# Mutating a Minibinder Against a DUF507 Protein

The target is a bacterial DUF507 domain-containing protein, and the sequence used here may be just one domain of it. Its binding site is a largely helical surface with adjoining loops, where nonpolar side chains lie among charged ones.

Target sequence: MKIKQDQVEKVCRMALEGLKEKKMIKLKAPERVVFDAMVSTVLKNLDEENQIDQKAHELLEETLSTLPEDVDRQKMYMLIKRKLAKDRGFVL

The starting design is a helical minibinder of 86 residues: NEEEEEEFFEEVFEILKKEGLINEEQKKDLKEILERMINYLKKEIEKEARKSGKKESALEIKQSSMRTLFSRLFLVIIKILILLLN

Folding the sequences together gives this model.
Amino acid sequence: MKIKQDQVEKVCRMALEGLKEKKMIKLKAPERVVFDAMVSTVLKNLDEENQIDQKAHELLEETLSTLPEDVDRQKMYMLIKRKLAKDRGFVL
Amino acid sequence: NEEEEEEFFEEVFEILKKEGLINEEQKKDLKEILERMINYLKKEIEKEARKSGKKESALEIKQSSMRTLFSRLFLVIIKILILLLN
Repeated sequence: MKIKQDQVEKVCRMALEGLKEKKMIKLKAPERVVFDAMVSTVLKNLDEENQIDQKAHELLEETLSTLPEDVDRQKMYMLIKRKLAKDRGFVL
Repeated sequence: NEEEEEEFFEEVFEILKKEGLINEEQKKDLKEILERMINYLKKEIEKEARKSGKKESALEIKQSSMRTLFSRLFLVIIKILILLLN
């Protein structure tokens, strides 16, 4: 399932409202600004992982013709993805 | 698997408690908030599956998508708590 922006917004609203209801946070900025920052953070994280996935797939395709046929393609993909994430400082 | 994921989140909450960032009541409240968010996403995945008419496909997508999204939402919540509570 590809998560949609309105689903991200709903979940971020639920988190913000829950934290407020439980009195775990005190907002020092307008609520809209905090909410937008939450949504932006989640969307940015999801987008960066998608970019890493896409690049890992491209690199795997480029190297498949040079690899022995007995190489575990899924394991190779995960190693490439881990390397790309590490290069970007992205936590998988 | 779901049991390993739940143990991981419990361990993270215990570390936050031991570091003094949250207390036991706040840990309980965070778990409650997180469970509500997960339940919403499960319902959205099921709704999408019914709309597409592919229930077998939806089950596989649901498991993969939930782990990814859960990890991301959990990290966002923790980051927000660290920034706002401090």

All structures and outcomes below are computed from a structural model, so they are plausible but untested.

At the start, the binder's second helix lays I33, M37 and Y40 along the target helix that includes K10 through L19. Its third helix reaches target I3, M38, V42 and E49, among others. Each design mutates the reference, meaning the best binder so far.

## Design 1: K62F

K62F, in the third helix, leaves predicted affinity about the same. The lysine has no stable partner, whereas phenylalanine rests against target M1. This added nonpolar contact brings no clear benefit, so the starting design remains the reference.

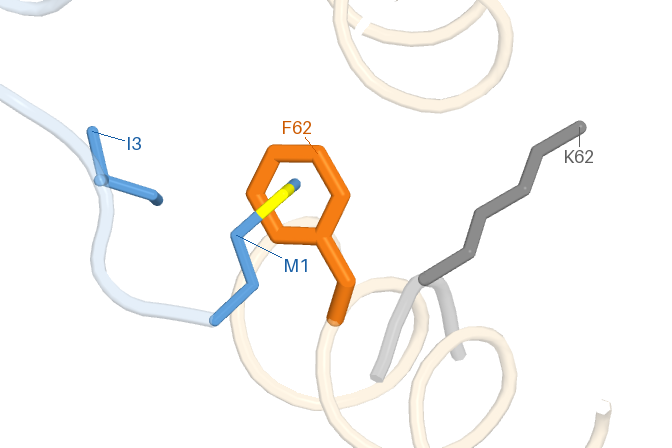
K62F beside target M1 and I3, with the old binder overlaid on the new pose, the old side chain gray, the new one orange and target residues blue. Only one of the repeated predictions is pictured each time, with dashes for its possible hydrogen bonds; some don't hold up in repeat predictions, and the text doesn't count them.

## Design 2: D29Q, Y40Q, I61H

With D29Q, Y40Q and I61H, predicted affinity falls sharply. In the reference, D29 forms a salt bridge with target K22, Y40 covers target K10, V11 and M14, and I61 meets target M1. The mutant cannot be placed reliably on the target. Losing a charge and nonpolar surface could explain this, but no single mutation can be blamed.

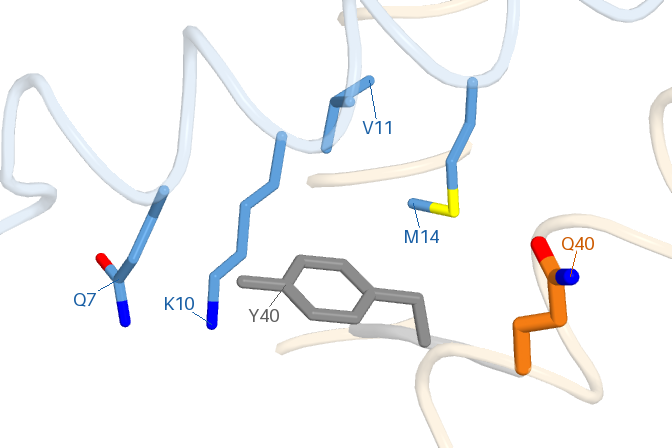
Y40Q with target Q7, K10, V11 and M14.

## Design 3: L81Y

Predicted affinity holds steady with L81Y. This third-helix leucine only grazes target L19 and M24. The larger tyrosine packs against that methionine, and binder R72 gains a hydrogen bond to the backbone of target V91. The extra contacts give no clear advantage, and the mutation is not kept.

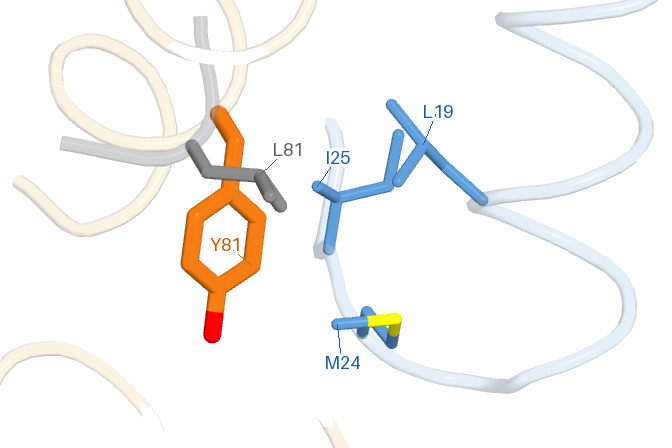
L81Y near target L19, M24 and I25.

## Design 4: I33T

I33T, in the second helix, makes predicted affinity fall steeply. Isoleucine lies against target G18 and L19, while the threonine mutant has no dependable pose. Glycine leaves a hollow on a helix surface, and threonine is probably too small and polar to fill it.

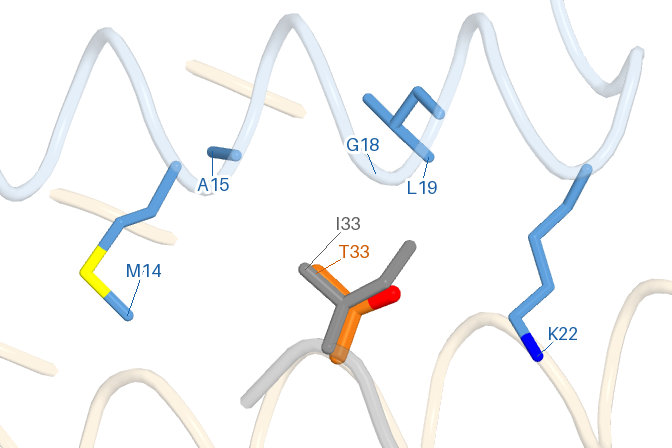
I33T facing target A15, G18 and L19.

## Design 5: I61A

I61A has little effect on predicted affinity. Shortening this third-helix side chain removes its contact with target M1, and binder L73 parts from target V11. Neither contact appears essential, and the reference is unchanged.

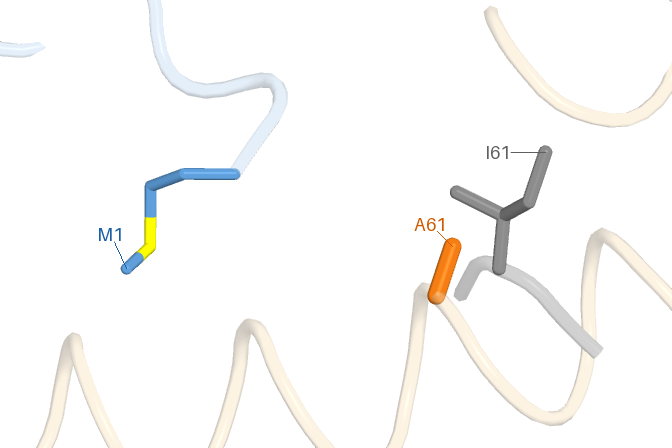
I61A beside target M1.

## Design 6: L69K

Predicted affinity rises with L69K, in the third helix. Leucine packs against target I3, whereas the long, positive lysine forms a salt bridge with target D53. The pose also shifts: binder M66 meets target M1, and binder R72 packs against target L92 and hydrogen-bonds to its backbone, while some packing on target V11, M24 and N45 is lost. The gain may come from the charge pair or from this repositioning. This design becomes the reference.

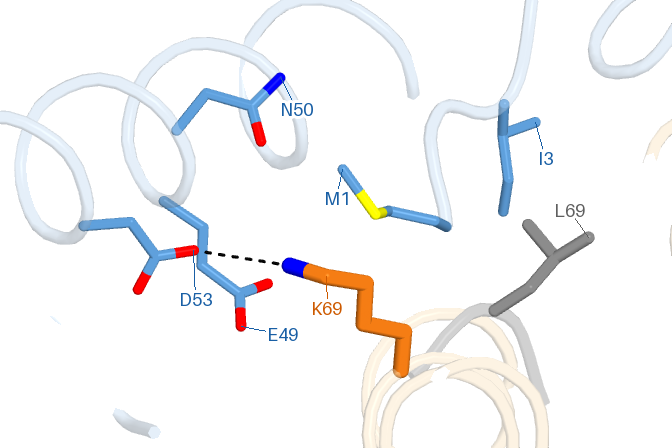
L69K among target I3, E49, N50 and D53.

## Design 7: L73A

With L73A, predicted affinity falls. The third-helix leucine only brushes target I3 and V42, and alanine sits closer against that valine. Binder F70 and F74 gain packing on target V11 and A15, while binder I80 leaves target M38. The contacts do not readily explain the loss, though leucine may help support the binder's helices.

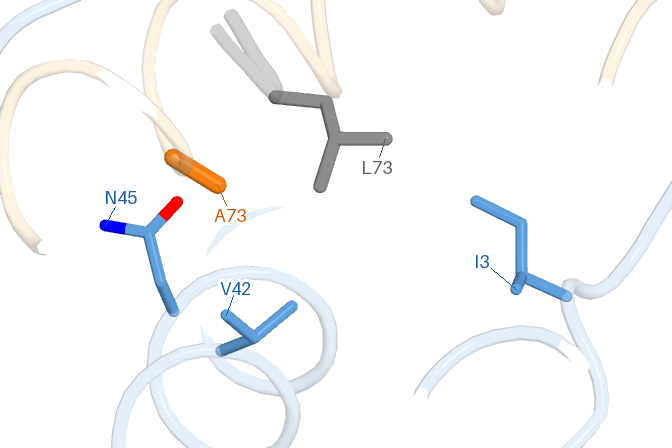
L73A with target I3, V42 and N45.

## Design 8: L41M, M66W, K69N

Combining L41M, M66W and K69N makes predicted affinity fall. M41 keeps target V11 and adds target Q7, and W66 covers target M1 and I3 as methionine did. The short, neutral N69 loses the salt bridge and scarcely reaches target E49, while binder R72 loses its hydrogen bond to target L92. Undoing the gains of L69K is a plausible cause, but it is not isolated.

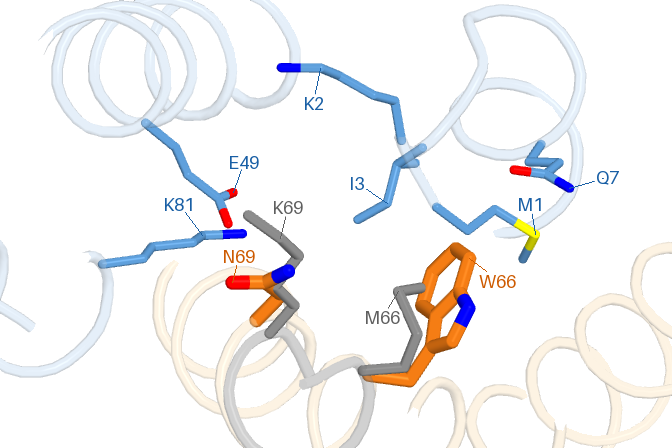
M66W and K69N near target M1, I3 and E49, with the old binder overlaid on the new pose.

## Design 9: I33A, K62Y

I33A with K62Y brings a large fall in predicted affinity. In the reference, I33 contacts target G18 and L19, and K62 contacts target M1. The mutant's placement is uncertain. The result fits a need for bulk at position 33, although K62Y may contribute.

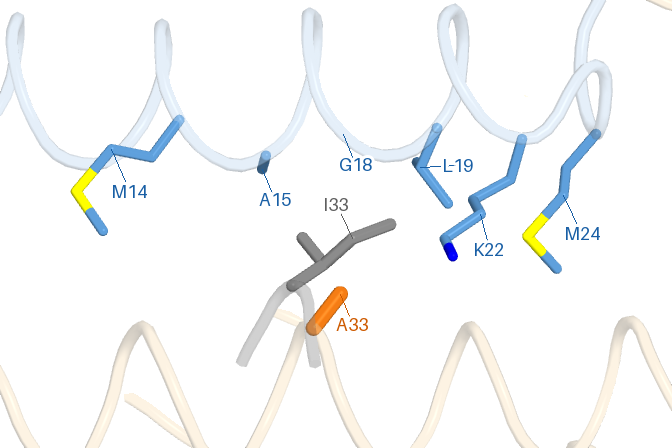
I33A opposite target A15, G18, L19 and K22.

## Design 10: L30W, I33T, R72I

Predicted affinity falls sharply with L30W, I33T and R72I, and no trustworthy pose emerges. Tryptophan adds bulk where leucine skims target M24, and isoleucine cannot replace the side-chain hydrogen bond from R72 to target L92. Either could hurt, but I33T was very damaging alone and may suffice.

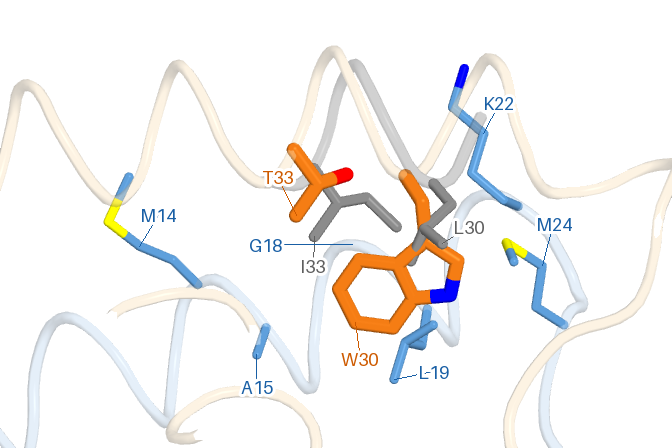
I33T and L30W near target G18, L19 and M24, with the variant laid onto the earlier pose.

## Design 11: L85H

L85H, in the binder's terminal loop, leaves predicted affinity essentially level and is not kept. Leucine packs against target I25, whereas histidine only grazes target K28. The salt bridge from binder K69 and the hydrogen bond from binder R72 to target L92 also disappear, suggesting that neither alone explains the gain in design 6.

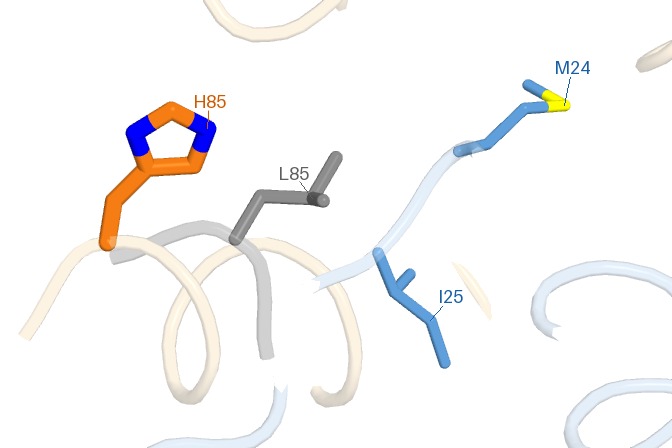
L85H beside target M24 and I25.

## Design 12: K69F, L84F

When K69F and L84F are made together, predicted affinity rises. F69 trades the salt bridge for packing against target M1, I3 and L46, a nonpolar cluster that suits an aromatic ring. At the end of the third helix, L84 touched target V34 and M38. F84 instead covers target A29, V34 and A37, and its backbone hydrogen-bonds to that of target K28.

Elsewhere, binder F8 reaches target V91, and binder I22 and L30 meet target M24. Broader nonpolar packing probably accounts for the gain, though each ring's share is unknown. Both mutations enter the reference.

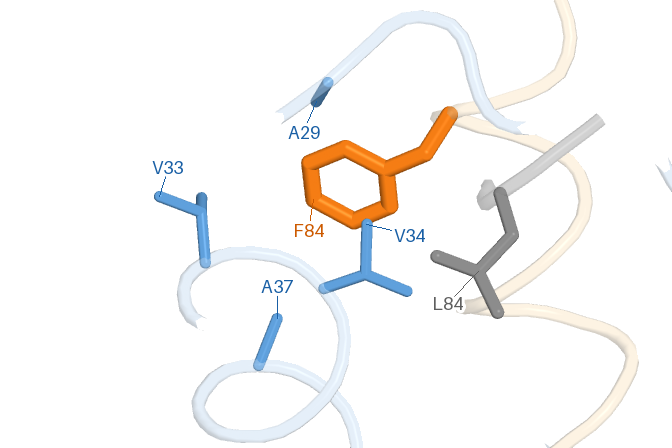
L84F with target A29, V33, V34 and A37, with the old binder overlaid on the new pose.

## Design 13: I22F, E48D, L73H

Predicted affinity falls with I22F, E48D and L73H. In a loop, F22 keeps target M24 and adds target L19. D48 retains the salt bridge to target K4 and hydrogen-bonds to target Q7. H73, however, loses leucine's light contacts, and binder R72 loses its hydrogen bond to target N45. A polar ring may suit position 73 poorly, but the other mutations cannot be excluded.

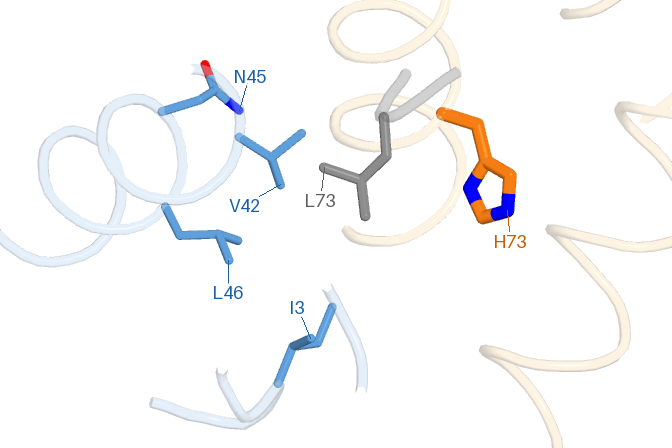
L73H near target I3, V42, N45 and L46.

## Design 14: I80Q, F84Y, N86Q

With I80Q, F84Y and N86Q, predicted affinity rises. Q80 stays against target A37 and T41 but leaves target M38. Y84 keeps the backbone hydrogen bond and the packing on target V34 and A37, while the terminal Q86, like asparagine before it, makes only glancing contact. The contacts do not explain the gain, although more polar groups might suit a partly exposed edge. All three mutations are carried forward in the new reference.

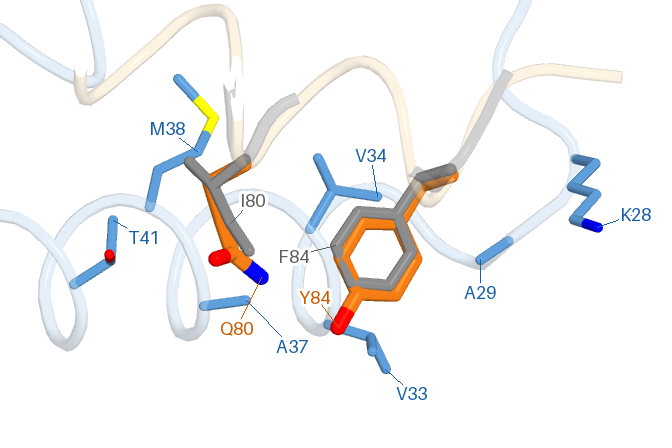
F84Y and I80Q along target K28, V34, A37, M38 and T41.

## Design 15: N23P, M37I, Y84F

N23P, M37I and Y84F together hardly change predicted affinity. Loop position 23 has no lasting target contact either way. I37 adds target V11 and M14 to methionine's contact with target A15, and F84 regains target A29. The extra packing yields no net benefit, so the reference stands.

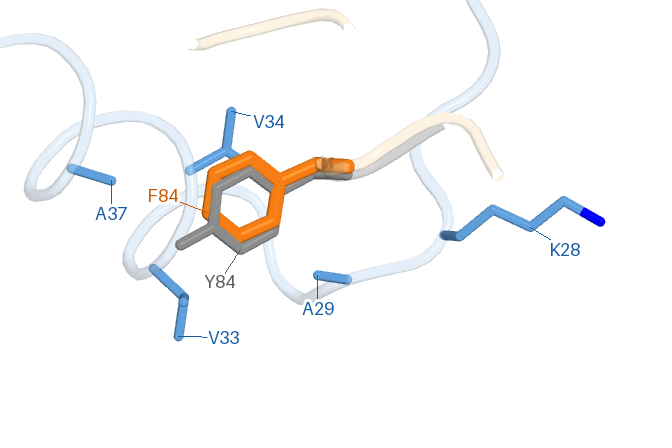
Y84F beside target K28, A29, V34 and A37.

## Design 16: R36K, L73A

Predicted affinity falls a long way with R36K and L73A. In the second helix, R36 forms a salt bridge with target E21. Lysine keeps the charge but loses the bridge, perhaps through shorter reach, and merely brushes target M14. A73 again settles against target V42. Since L73A was harmful alone, both mutations may contribute.

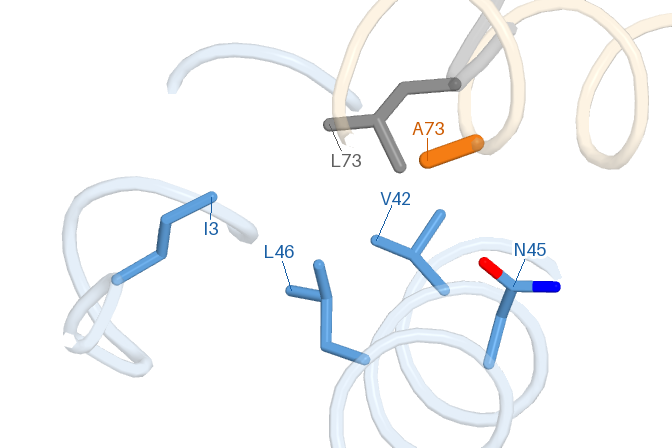
L73A among target I3, V42, N45 and L46.

## Design 17: N23P, M37I, K62F

N23P, M37I and K62F produce a steep fall in predicted affinity. P23 and I37 behave as in design 15. Unlike lysine here, F62 packs against target M1, but binder F69 loses that partner, and binder F8 and Y40 part from target V91 and Q7. Suspicion falls on K62F, because the other two mutations were tolerated alongside Y84F.

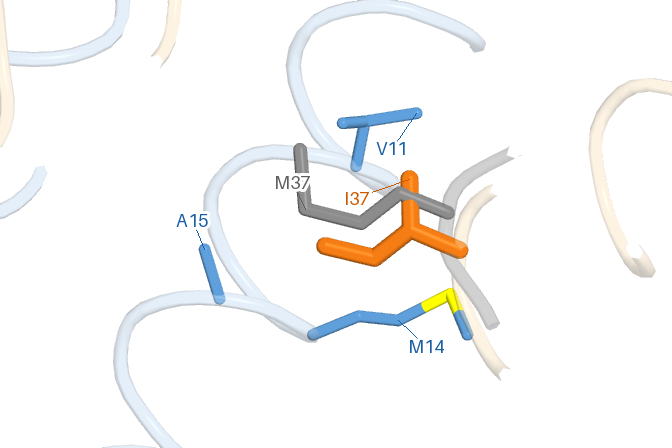
M37I with target V11, M14 and A15.

## Design 18: K62F

With K62F alone, predicted affinity falls sharply. Neither side chain holds a steady contact with the target. Binder F8 again loses target V91, but other contacts form, including a hydrogen bond from binder Q80 to target T41, so the cause is unclear. A mutation that was neutral in the starting design can be costly in a different background.

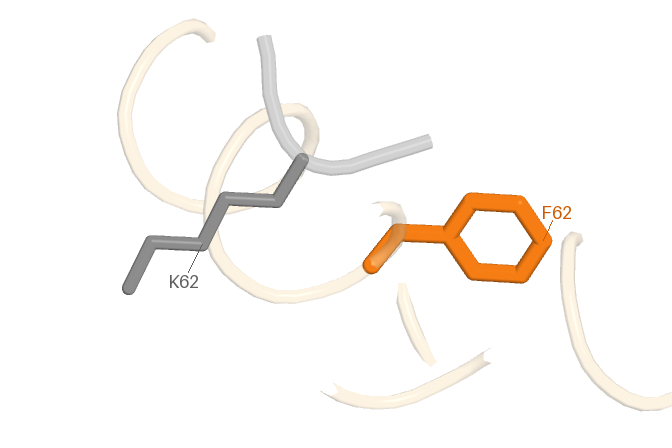
K62F, with the old binder overlaid on the new pose and no target residue close enough to draw.

## Design 19: L21M, Y40V, L85E

Predicted affinity falls heavily with L21M, Y40V and L85E, and the mutant has no reliable pose. In the reference, L21 skims target M24, Y40 spans target Q7, K10, V11 and M14, and L85 lies against target I25 and L27. Valine probably cannot cover the tyrosine's patch, and glutamate would bring charge to a nonpolar one, but these effects are not separated.

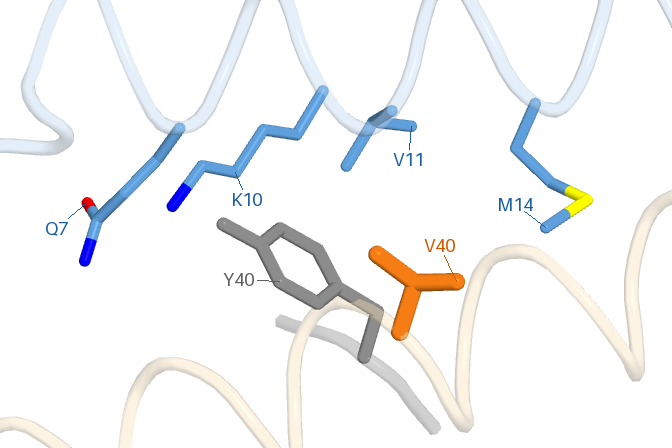
Y40V facing target Q7, K10, V11 and M14.

## The best design and what the target favors

Design 14 is the best overall, with predicted affinity far above that of the start, from which it differs by L69F, I80Q, L84Y and N86Q.

Final sequence: NEEEEEEFFEEVFEILKKEGLINEEQKKDLKEILERMINYLKKEIEKEARKSGKKESALEIKQSSMRTFFSRLFLVIIKQLILYLQ

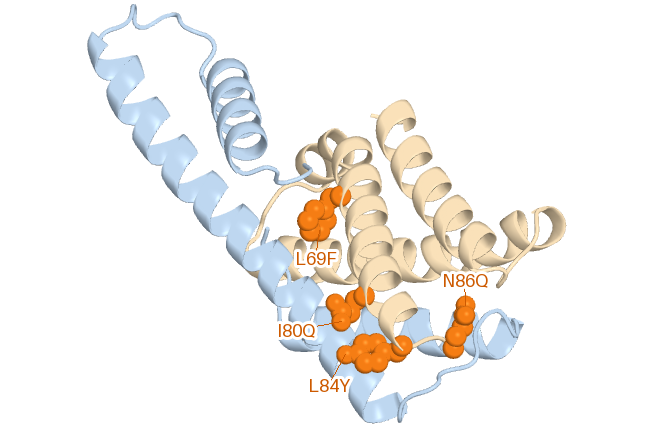
The final complex, with the target pale blue, the binder pale orange and side chains that differ from the start shown as orange spheres.

On the binder's second helix, the predictions favor a bulky nonpolar side chain at position 33, over target G18 and L19. Less direct evidence supports an aromatic ring at position 40. Salt bridges flank this core, joining binder D29 and E32 to target K22, binder R36 to target E21, and binder E48 to target K4.

On the third helix, the predictions favor aromatic rings in combination at position 69, against target M1, I3 and L46, and position 84, against target V34 and A37. Between them, binder R72 supplies polar bonds to target N45 and E49, and position 80 accepts glutamine.

The predictions argue against shrinking binder I33, replacing binder L73 despite its light contacts, or placing phenylalanine at position 62 of the improved binder. Extra contact alone is a poor guide on this target, since it often appears without any rise in predicted affinity.